Side-chain swaps in a minibinder against ribosomal protein L21

The target was 50S ribosomal protein L21 from Thermodesulfobium.

Target sequence: MVYVLKIRGKEFLAAPGDKIKVPFIEGLSVGEKFVVENALVFDEEPEIRTSNVETLVEGSGKERTVIAFKYRPKKGYRNKKGNRQKFTLLRVSKI

Starting binder sequence: HDELRRRYRRALRRFIKEYLMDPIEAFMEALEKGDEEAVRRILEELKEIFKEIVKEARREVAGQ

The predicted pose of the binder on its target:
Amino acid sequence: MVYVLKIRGKEFLAAPGDKIKVPFIEGLSVGEKFVVENALVFDEEPEIRTSNVETLVEGSGKERTVIAFKYRPKKGYRNKKGNRQKFTLLRVSKI
Amino acid sequence: HDELRRRYRRALRRFIKEYLMDPIEAFMEALEKGDEEAVRRILEELKEIFKEIVKEARREVAGQ
């Protein structure tokens, strides 16, 4: 079974029990439930349906600095000012 | 058996990412707009392609 979850404008592939990093979601505490509405569920029988998928907030943090190798202009500057992307960790429910 | 299940799931994820992400994005957009006709149409398209993906993923695992 595979889910496609749309969270903060991005799509994430996940299986039941997976942990995913998503763009930071304010106002969530560790242990809080976060429900993703209208997820696509790909069943191996095979079937596709929509469902609400429950997740559990497991934490948050900042990513390491990302080097933009496709950056324009030609200068190729890295963003070294500590502008690291914040993320939320969600555990996808097995149910 | 656990190894086969893991390989199968990996193949499914790869095929969904390769073949379905554009229609999936269109489906999610139609849902947000409340375009029920597009939702129904795109869902049927996803089902057709996913049936083929399942067959191909099964072949890939069985052929190894």
């Amino acid at each position: 079974m595979v889910y496609v979850l749309k969270i903060r404008g991005k799509e994430f592939l996940a299986a039941p029990g997976d942990k995913i990093k998503v763009p930071f979601i304010e106002g969530l505490s560790v242990g809080e439930k976060f429900v993703v509405e209208n997820a696509l569920v790909f069943d191996e029988e095979p079937e596709i349906r929509t469902s609400n998928v429950e997740t559990l907030v497991e934490g948050s943090g900042k990513e390491r600095t990302v080097i933009a190798f496709k950056y324009r202009p030609k200068k190729g500057y890295r963003n070294k000012k500590g502008n690291r992307q914040k993320f939320t960790l969600l555990r996808v429910s097995k149910i | 058996h656990d190894e086969l299940r893991r390989r199968y799931r990996r193949a499914l994820r790869r095929f969904i990412k390769e073949y379905l992400m554009d229609p999936i994005e269109a489906f999610m957009e139609a849902l947000e707009k409340g375009d029920e006709e597009a939702v129904r149409r795109i869902l049927e398209e996803l089902k057709e392609i996913f049936k083929e993906i399942v067959k191909e993923a099964r072949r890939e695992v069985a052929g190894q």

Every structure and binding outcome below was computed, and nothing was measured.

The first mutant carried L31->M, at a leucine in the binder's first helix that only grazed target N38. Its predicted affinity for the target was maintained. The longer methionine lay against target N38 and T50, but the added contact brought no clear benefit, and the starting design remained the template for further swaps.

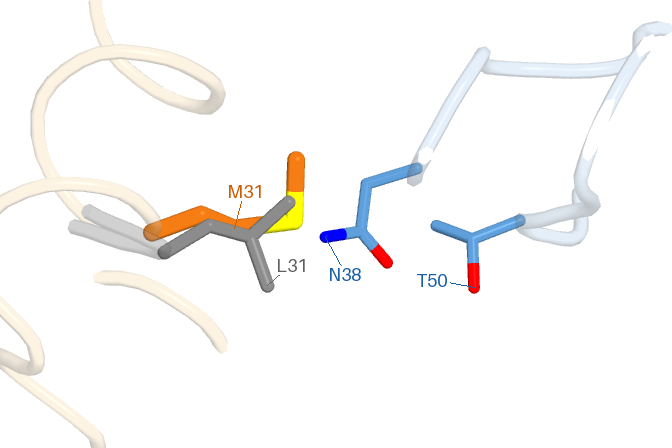
L31->M beside target N38 and T50, with the old side chain in gray, the new one in orange and target residues in blue. Throughout, dashed lines are the polar contacts of just the one model drawn; the discussion ignores those that don't recur across predictions.

F27->I/L43->Y replaced a first-helix phenylalanine resting on target L40 and T50 and a second-helix leucine touching target I48. Modeling suggested that, upon these swaps, the binder lost affinity. No reliable bound pose emerged, so contacts could not show which swap was responsible, and neither was kept.

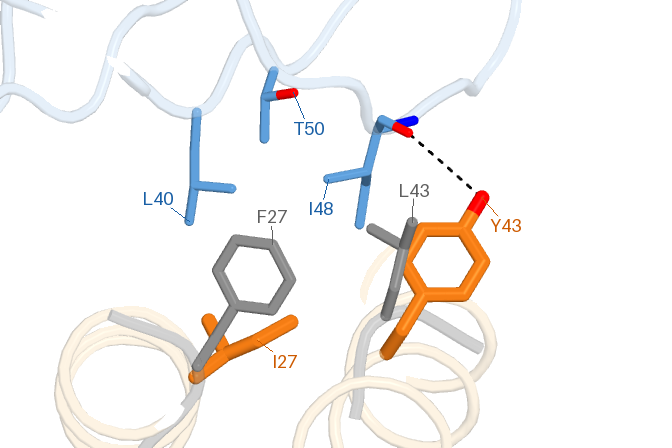
F27->I/L43->Y with target L40, I48 and T50.

I24->L/L43->F changed the first-helix isoleucine seated against target V4, L40 and F42, along with the leucine next to target I48. Introducing the pair greatly decreased predicted affinity, and it was dropped. The complex could not be modeled with confidence. Both swaps preserved hydrophobic character, which suggested that side-chain shape or size mattered at one or both positions.

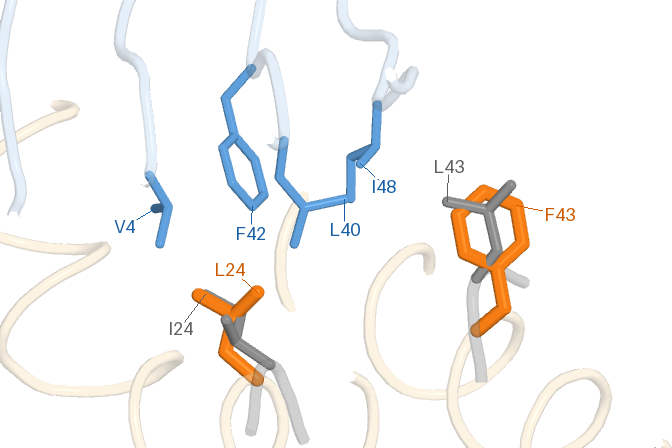
I24->L/L43->F with target V4, L40, F42 and I48.

L12->Q/E32->I altered two first-helix residues, a leucine that leaned on target E44 and a glutamate that formed a salt bridge with target K6. This mutant's computed affinity decreased, and the template stood. Its pose was uncertain. Isoleucine cannot form a salt bridge, a plausible cost, although the more polar side chain at binder position 12 may also have contributed.

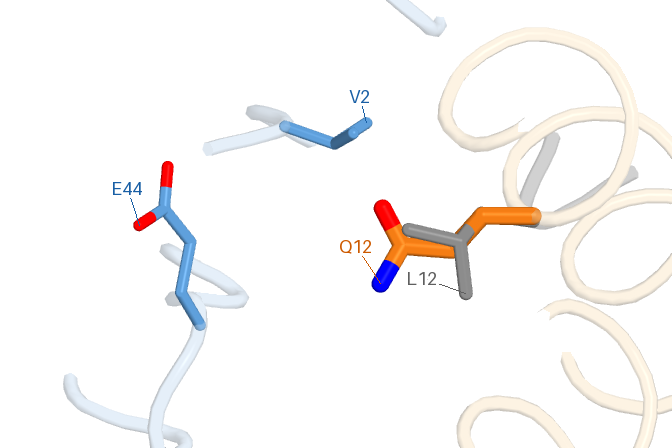
L12->Q with target V2 and E44.

I24->Y/F50->I replaced the isoleucine on target V4, L40 and F42 and a second-helix phenylalanine spanning target F42, D43, P46 and I48. Modeling indicated a large loss of affinity, and the mutant was discarded. It had no dependable pose. A bulky tyrosine may have crowded one part of the hydrophobic surface while the smaller isoleucine left another uncovered.

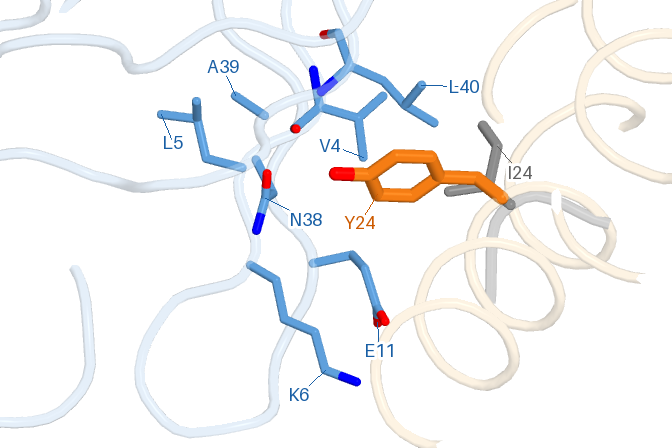
I24->Y overlaid on the template's pose, near target V4, K6, E11 and L40.

I16->K/R58->H exchanged a first-helix isoleucine touching target V2 and F42 and a second-helix arginine hydrogen-bonded to the backbone of target E44. Introducing these swaps sharply decreased predicted affinity, so they were not carried forward. The binder could not be placed reliably. Lysine would put a charge against nonpolar side chains, and histidine might fall short of the backbone, so either could have accounted for the loss.

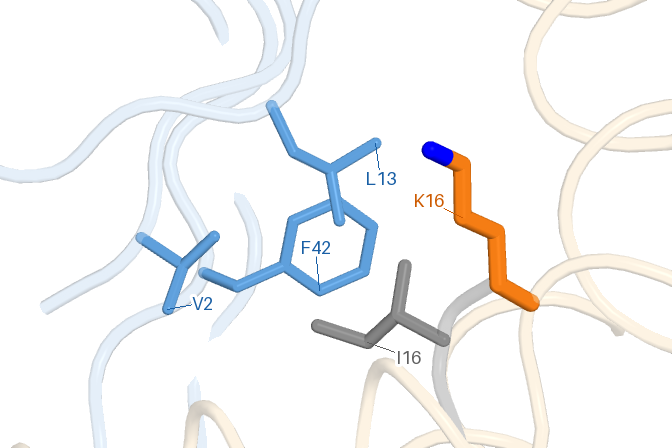
I16->K overlaid on the template's pose, near target V2, L13 and F42.

M28->F replaced a first-helix methionine that lay across target V4, K6 and L40. The mutant's predicted affinity increased, and it became the template. Phenylalanine kept those neighbors and also reached target E11. Its broad, rigid ring probably covered this strand surface better than the flexible methionine, helped by the nonpolar stems that even lysine and glutamate offer for packing.

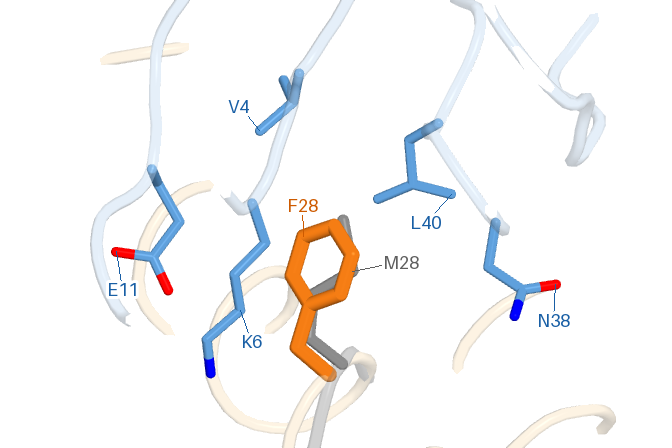
M28->F with target V4, K6, E11, N38 and L40.

I24->L/F50->I changed two binder residues that shared target F42, the isoleucine also touching target V4 and L40 and the phenylalanine target D43, P46 and I48. Modeling suggested that the binder lost a great deal of affinity, and the pair was set aside. No trustworthy pose was found. Altered branching and the loss of a ring could each have loosened the fit around target F42, but their effects were not separated.

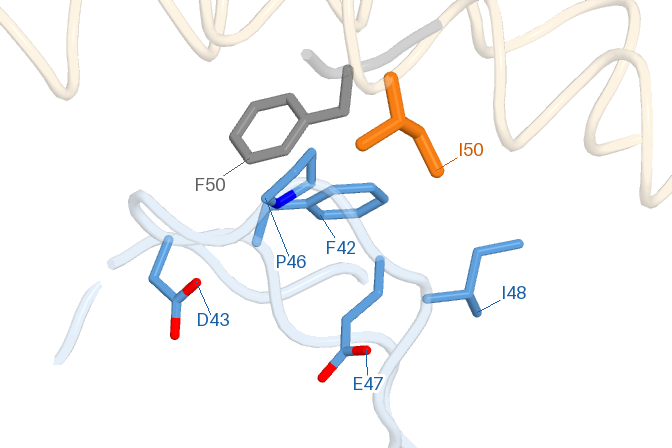
F50->I with target F42, D43, P46, E47 and I48.

R13->M/K17->R/F27->Y lay entirely in the first helix. Binder R13 had touched target V2 and L13 and formed a salt bridge with target D18, binder K17 had rested on target L13, and binder F27 on target L40 and T50. Introducing the three swaps increased predicted affinity, and all entered the template. Methionine gave up the salt bridge but covered target V2, L13, A14 and A15, while the new arginine stayed on target L13. Tyrosine kept the ring's contacts and added a hydrogen bond to the backbone of target N38. Nearby, binder L43 reached target T50 and binder F28 left target L40. Better nonpolar coverage or the new hydrogen bond may have helped, but no single swap could be credited.

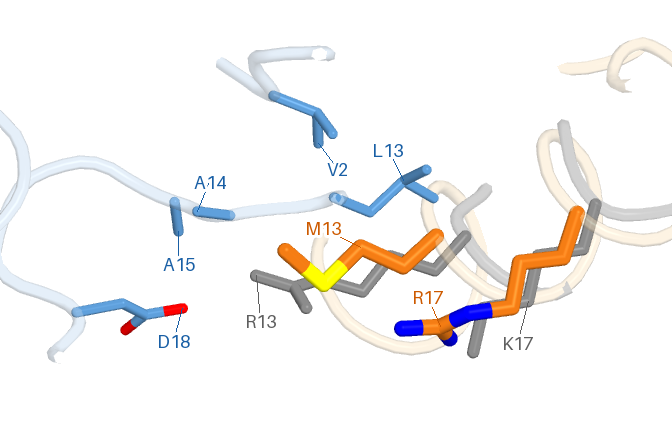
R13->M/K17->R with target V2, L13, A14, A15 and D18.

R17->M/Y27->Q replaced the arginine on target L13 and the tyrosine that touched target L40 and T50 and bonded to the target's N38 backbone. This mutant's modeled affinity was maintained, and the template did not change. Methionine still met target L13, whereas glutamine kept only target L40. Binder F28 regained target L40, and binder L43 and K47 settled against target I48, possibly offsetting the losses. The tyrosine's hydrogen bond therefore appeared dispensable.

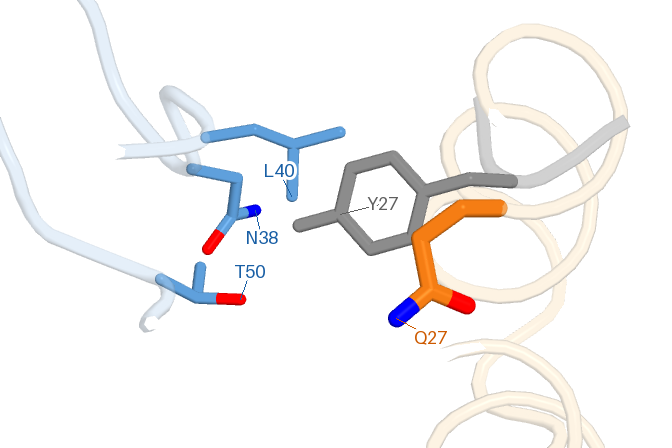
Y27->Q with target N38, L40 and T50.

I24->F was a lone swap of the isoleucine seated on target V4, L40 and F42. Modeling pointed to a steep loss of affinity, and isoleucine was retained. The ring touched the same target residues, and the only contact lost was between binder M13 and target A15, so the contacts hardly explained the size of the drop. Together with the leucine and tyrosine mutants, the result suggested that this site suited isoleucine's compact, beta-branched shape and that hydrophobicity alone was not enough.

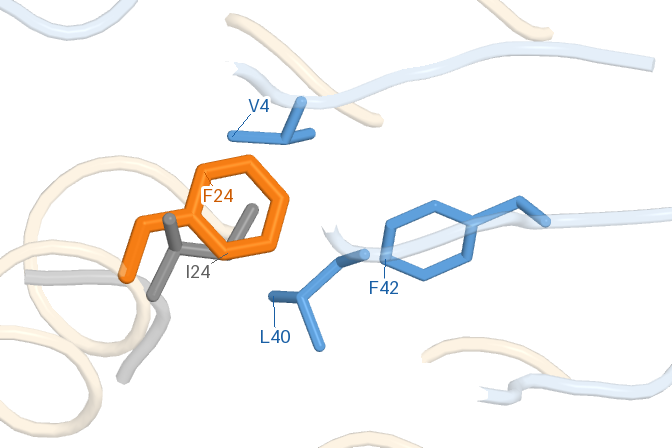
I24->F with target V4, L40 and F42.

L12->I/R17->E/K47->R changed the leucine on target E44, the arginine on target L13 and a second-helix lysine salt-bridged to target E47. Introducing them left predicted affinity about unchanged, and they were not adopted. Isoleucine and glutamate kept their predecessors' partners, while the new arginine lay against target I48 without the salt bridge. Binder position 17 probably tolerated charge reversal because its contact with a leucine relied on the side chain's carbon stem.

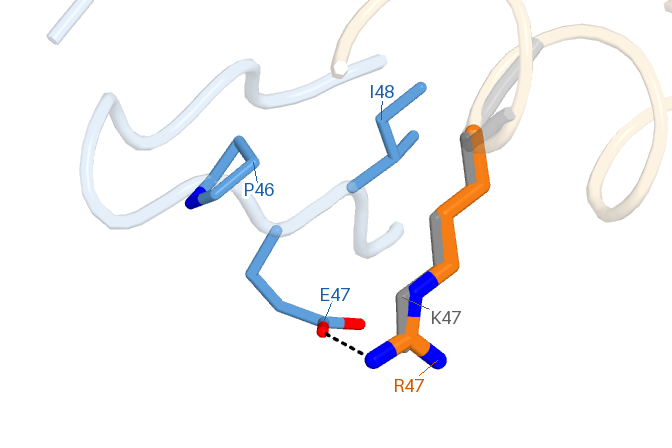
K47->R with target P46, E47 and I48.

R17->E/L46->I replaced the arginine on target L13 and a second-helix leucine that just brushed target L40 and I48. The mutant's computed affinity held about level, leaving the template in place. Isoleucine made fuller contact with target F42 and I48, but glutamate nearly let go of target L13, and binder M13, I16 and K51 lost touch with target A15, L13 and P46, respectively. The gains and losses may have canceled.

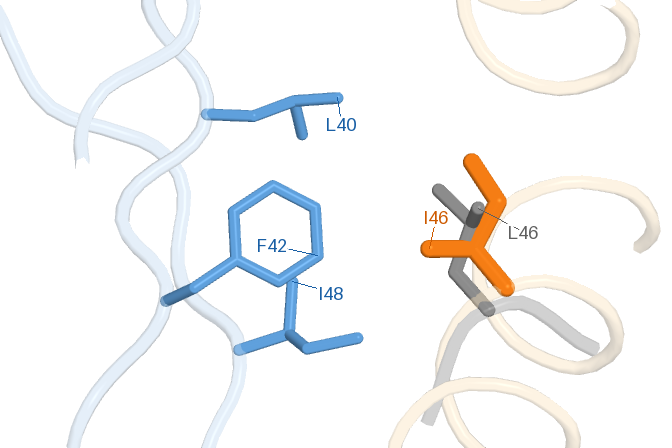
L46->I with target L40, F42 and I48.

V54->T swapped a second-helix valine that rested on P46 in a target loop. Modeling suggested that the binder retained its affinity, and the template kept valine. Threonine still touched the proline, although binder K51 no longer did. The two side chains have nearly the same shape, which likely let this site accept a hydroxyl in place of a methyl group.

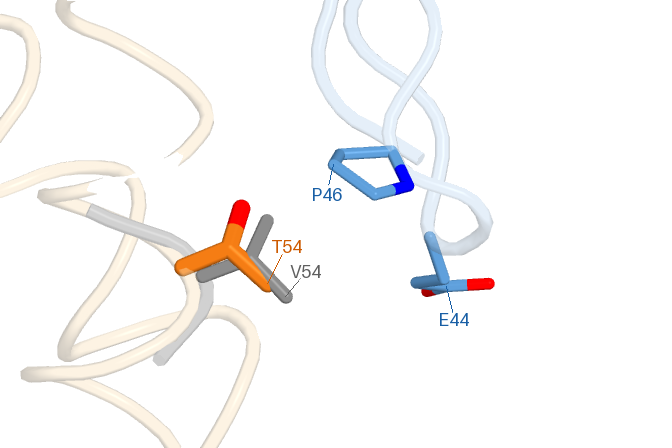
V54->T with target E44 and P46.

L43->F/K47->Q altered successive turns of the second helix, where the template's leucine touched target T50 and its lysine paired with target E47. Introducing the swaps increased predicted affinity, and this mutant became the template. Phenylalanine lay against target L40 and I48, and glutamine both touched target I48 and hydrogen-bonded to its backbone. Binder M21 reached target V4 and binder F28 returned to target L40, while binder Y27 lost its hydrogen bond and its contact with target T50. Fuller hydrophobic packing and the new backbone bond plausibly outweighed the losses, though neither swap was tested alone. The result also pointed toward I24->L as the main liability in the earlier I24->L/L43->F mutant, albeit on a different template.

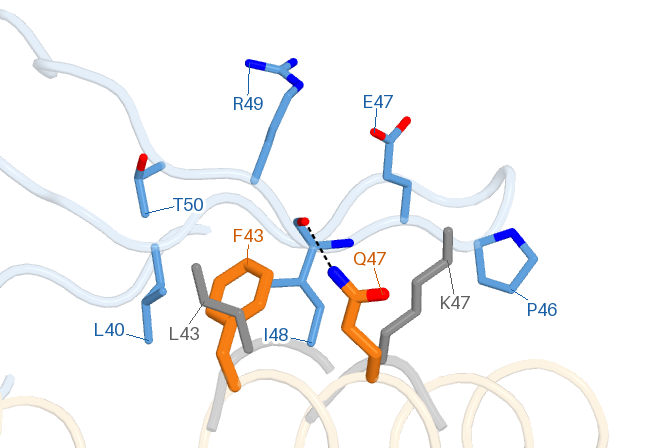
L43->F/K47->Q with target L40, E47, I48 and T50.

M13->F replaced the first-helix methionine covering target V2, L13 and A14. The mutant's predicted affinity decreased, and methionine stayed. The ring kept those contacts and added target A15, while binder M21 lost target V4. The contacts gave no clear explanation, though a rigid ring may have adapted to this surface less readily than methionine.

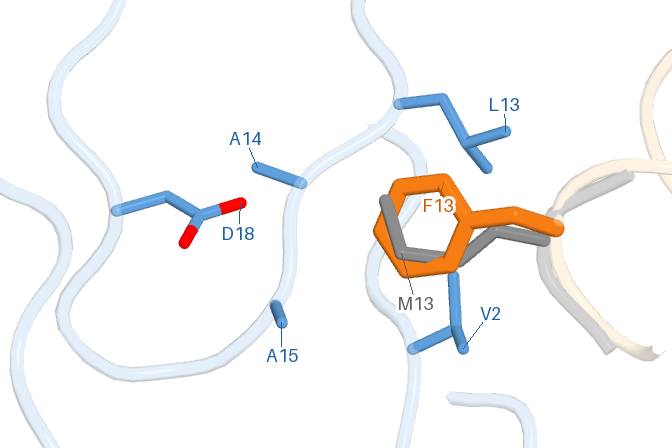
M13->F with target V2, L13, A14, A15 and D18.

The best design overall carried R13->M/K17->R/F27->Y/M28->F/L43->F/K47->Q. Its interface was modeled with confidence, and it was predicted to bind far better than the starting design.

Final binder sequence: HDELRRRYRRALMRFIREYLMDPIEAYFEALEKGDEEAVRRIFEELQEIFKEIVKEARREVAGQ

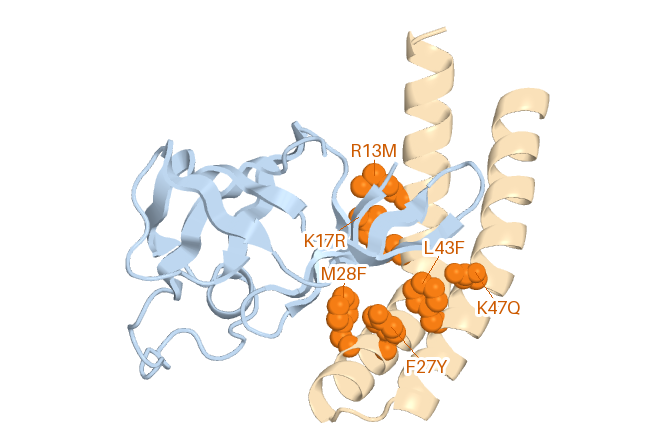
The final complex, with the target in pale blue, the binder in pale orange and side chains that differ from the start as orange spheres.

Overall, the predictions favored a binder that closely covered the target's hydrophobic strand residues V2, V4, L13, L40, F42 and I48. Binder I16, I24 and F50 sat at the center, around target F42. The clearest preference was for isoleucine at position 24, while support for a nonpolar residue at 16 and a ring at 50 came only from contacts and combined swaps. Phenylalanine at binder position 28 was favored on its own. Methionine at 13 was favored together with arginine at 17 and tyrosine at 27, as was phenylalanine at 43 together with a backbone-bonding glutamine at 47. Binder positions 17, 31, 46 and 54 were more forgiving, and the salt bridges to target D18 and E47 could be traded away.

The predictions argued against reshaping or enlarging binder I24 and against phenylalanine at position 13. Less directly, they disfavored a charge at binder position 16, a smaller side chain at 50, and giving up either the salt bridge from binder E32 to target K6 or the hydrogen bond from binder R58 to the backbone of target E44.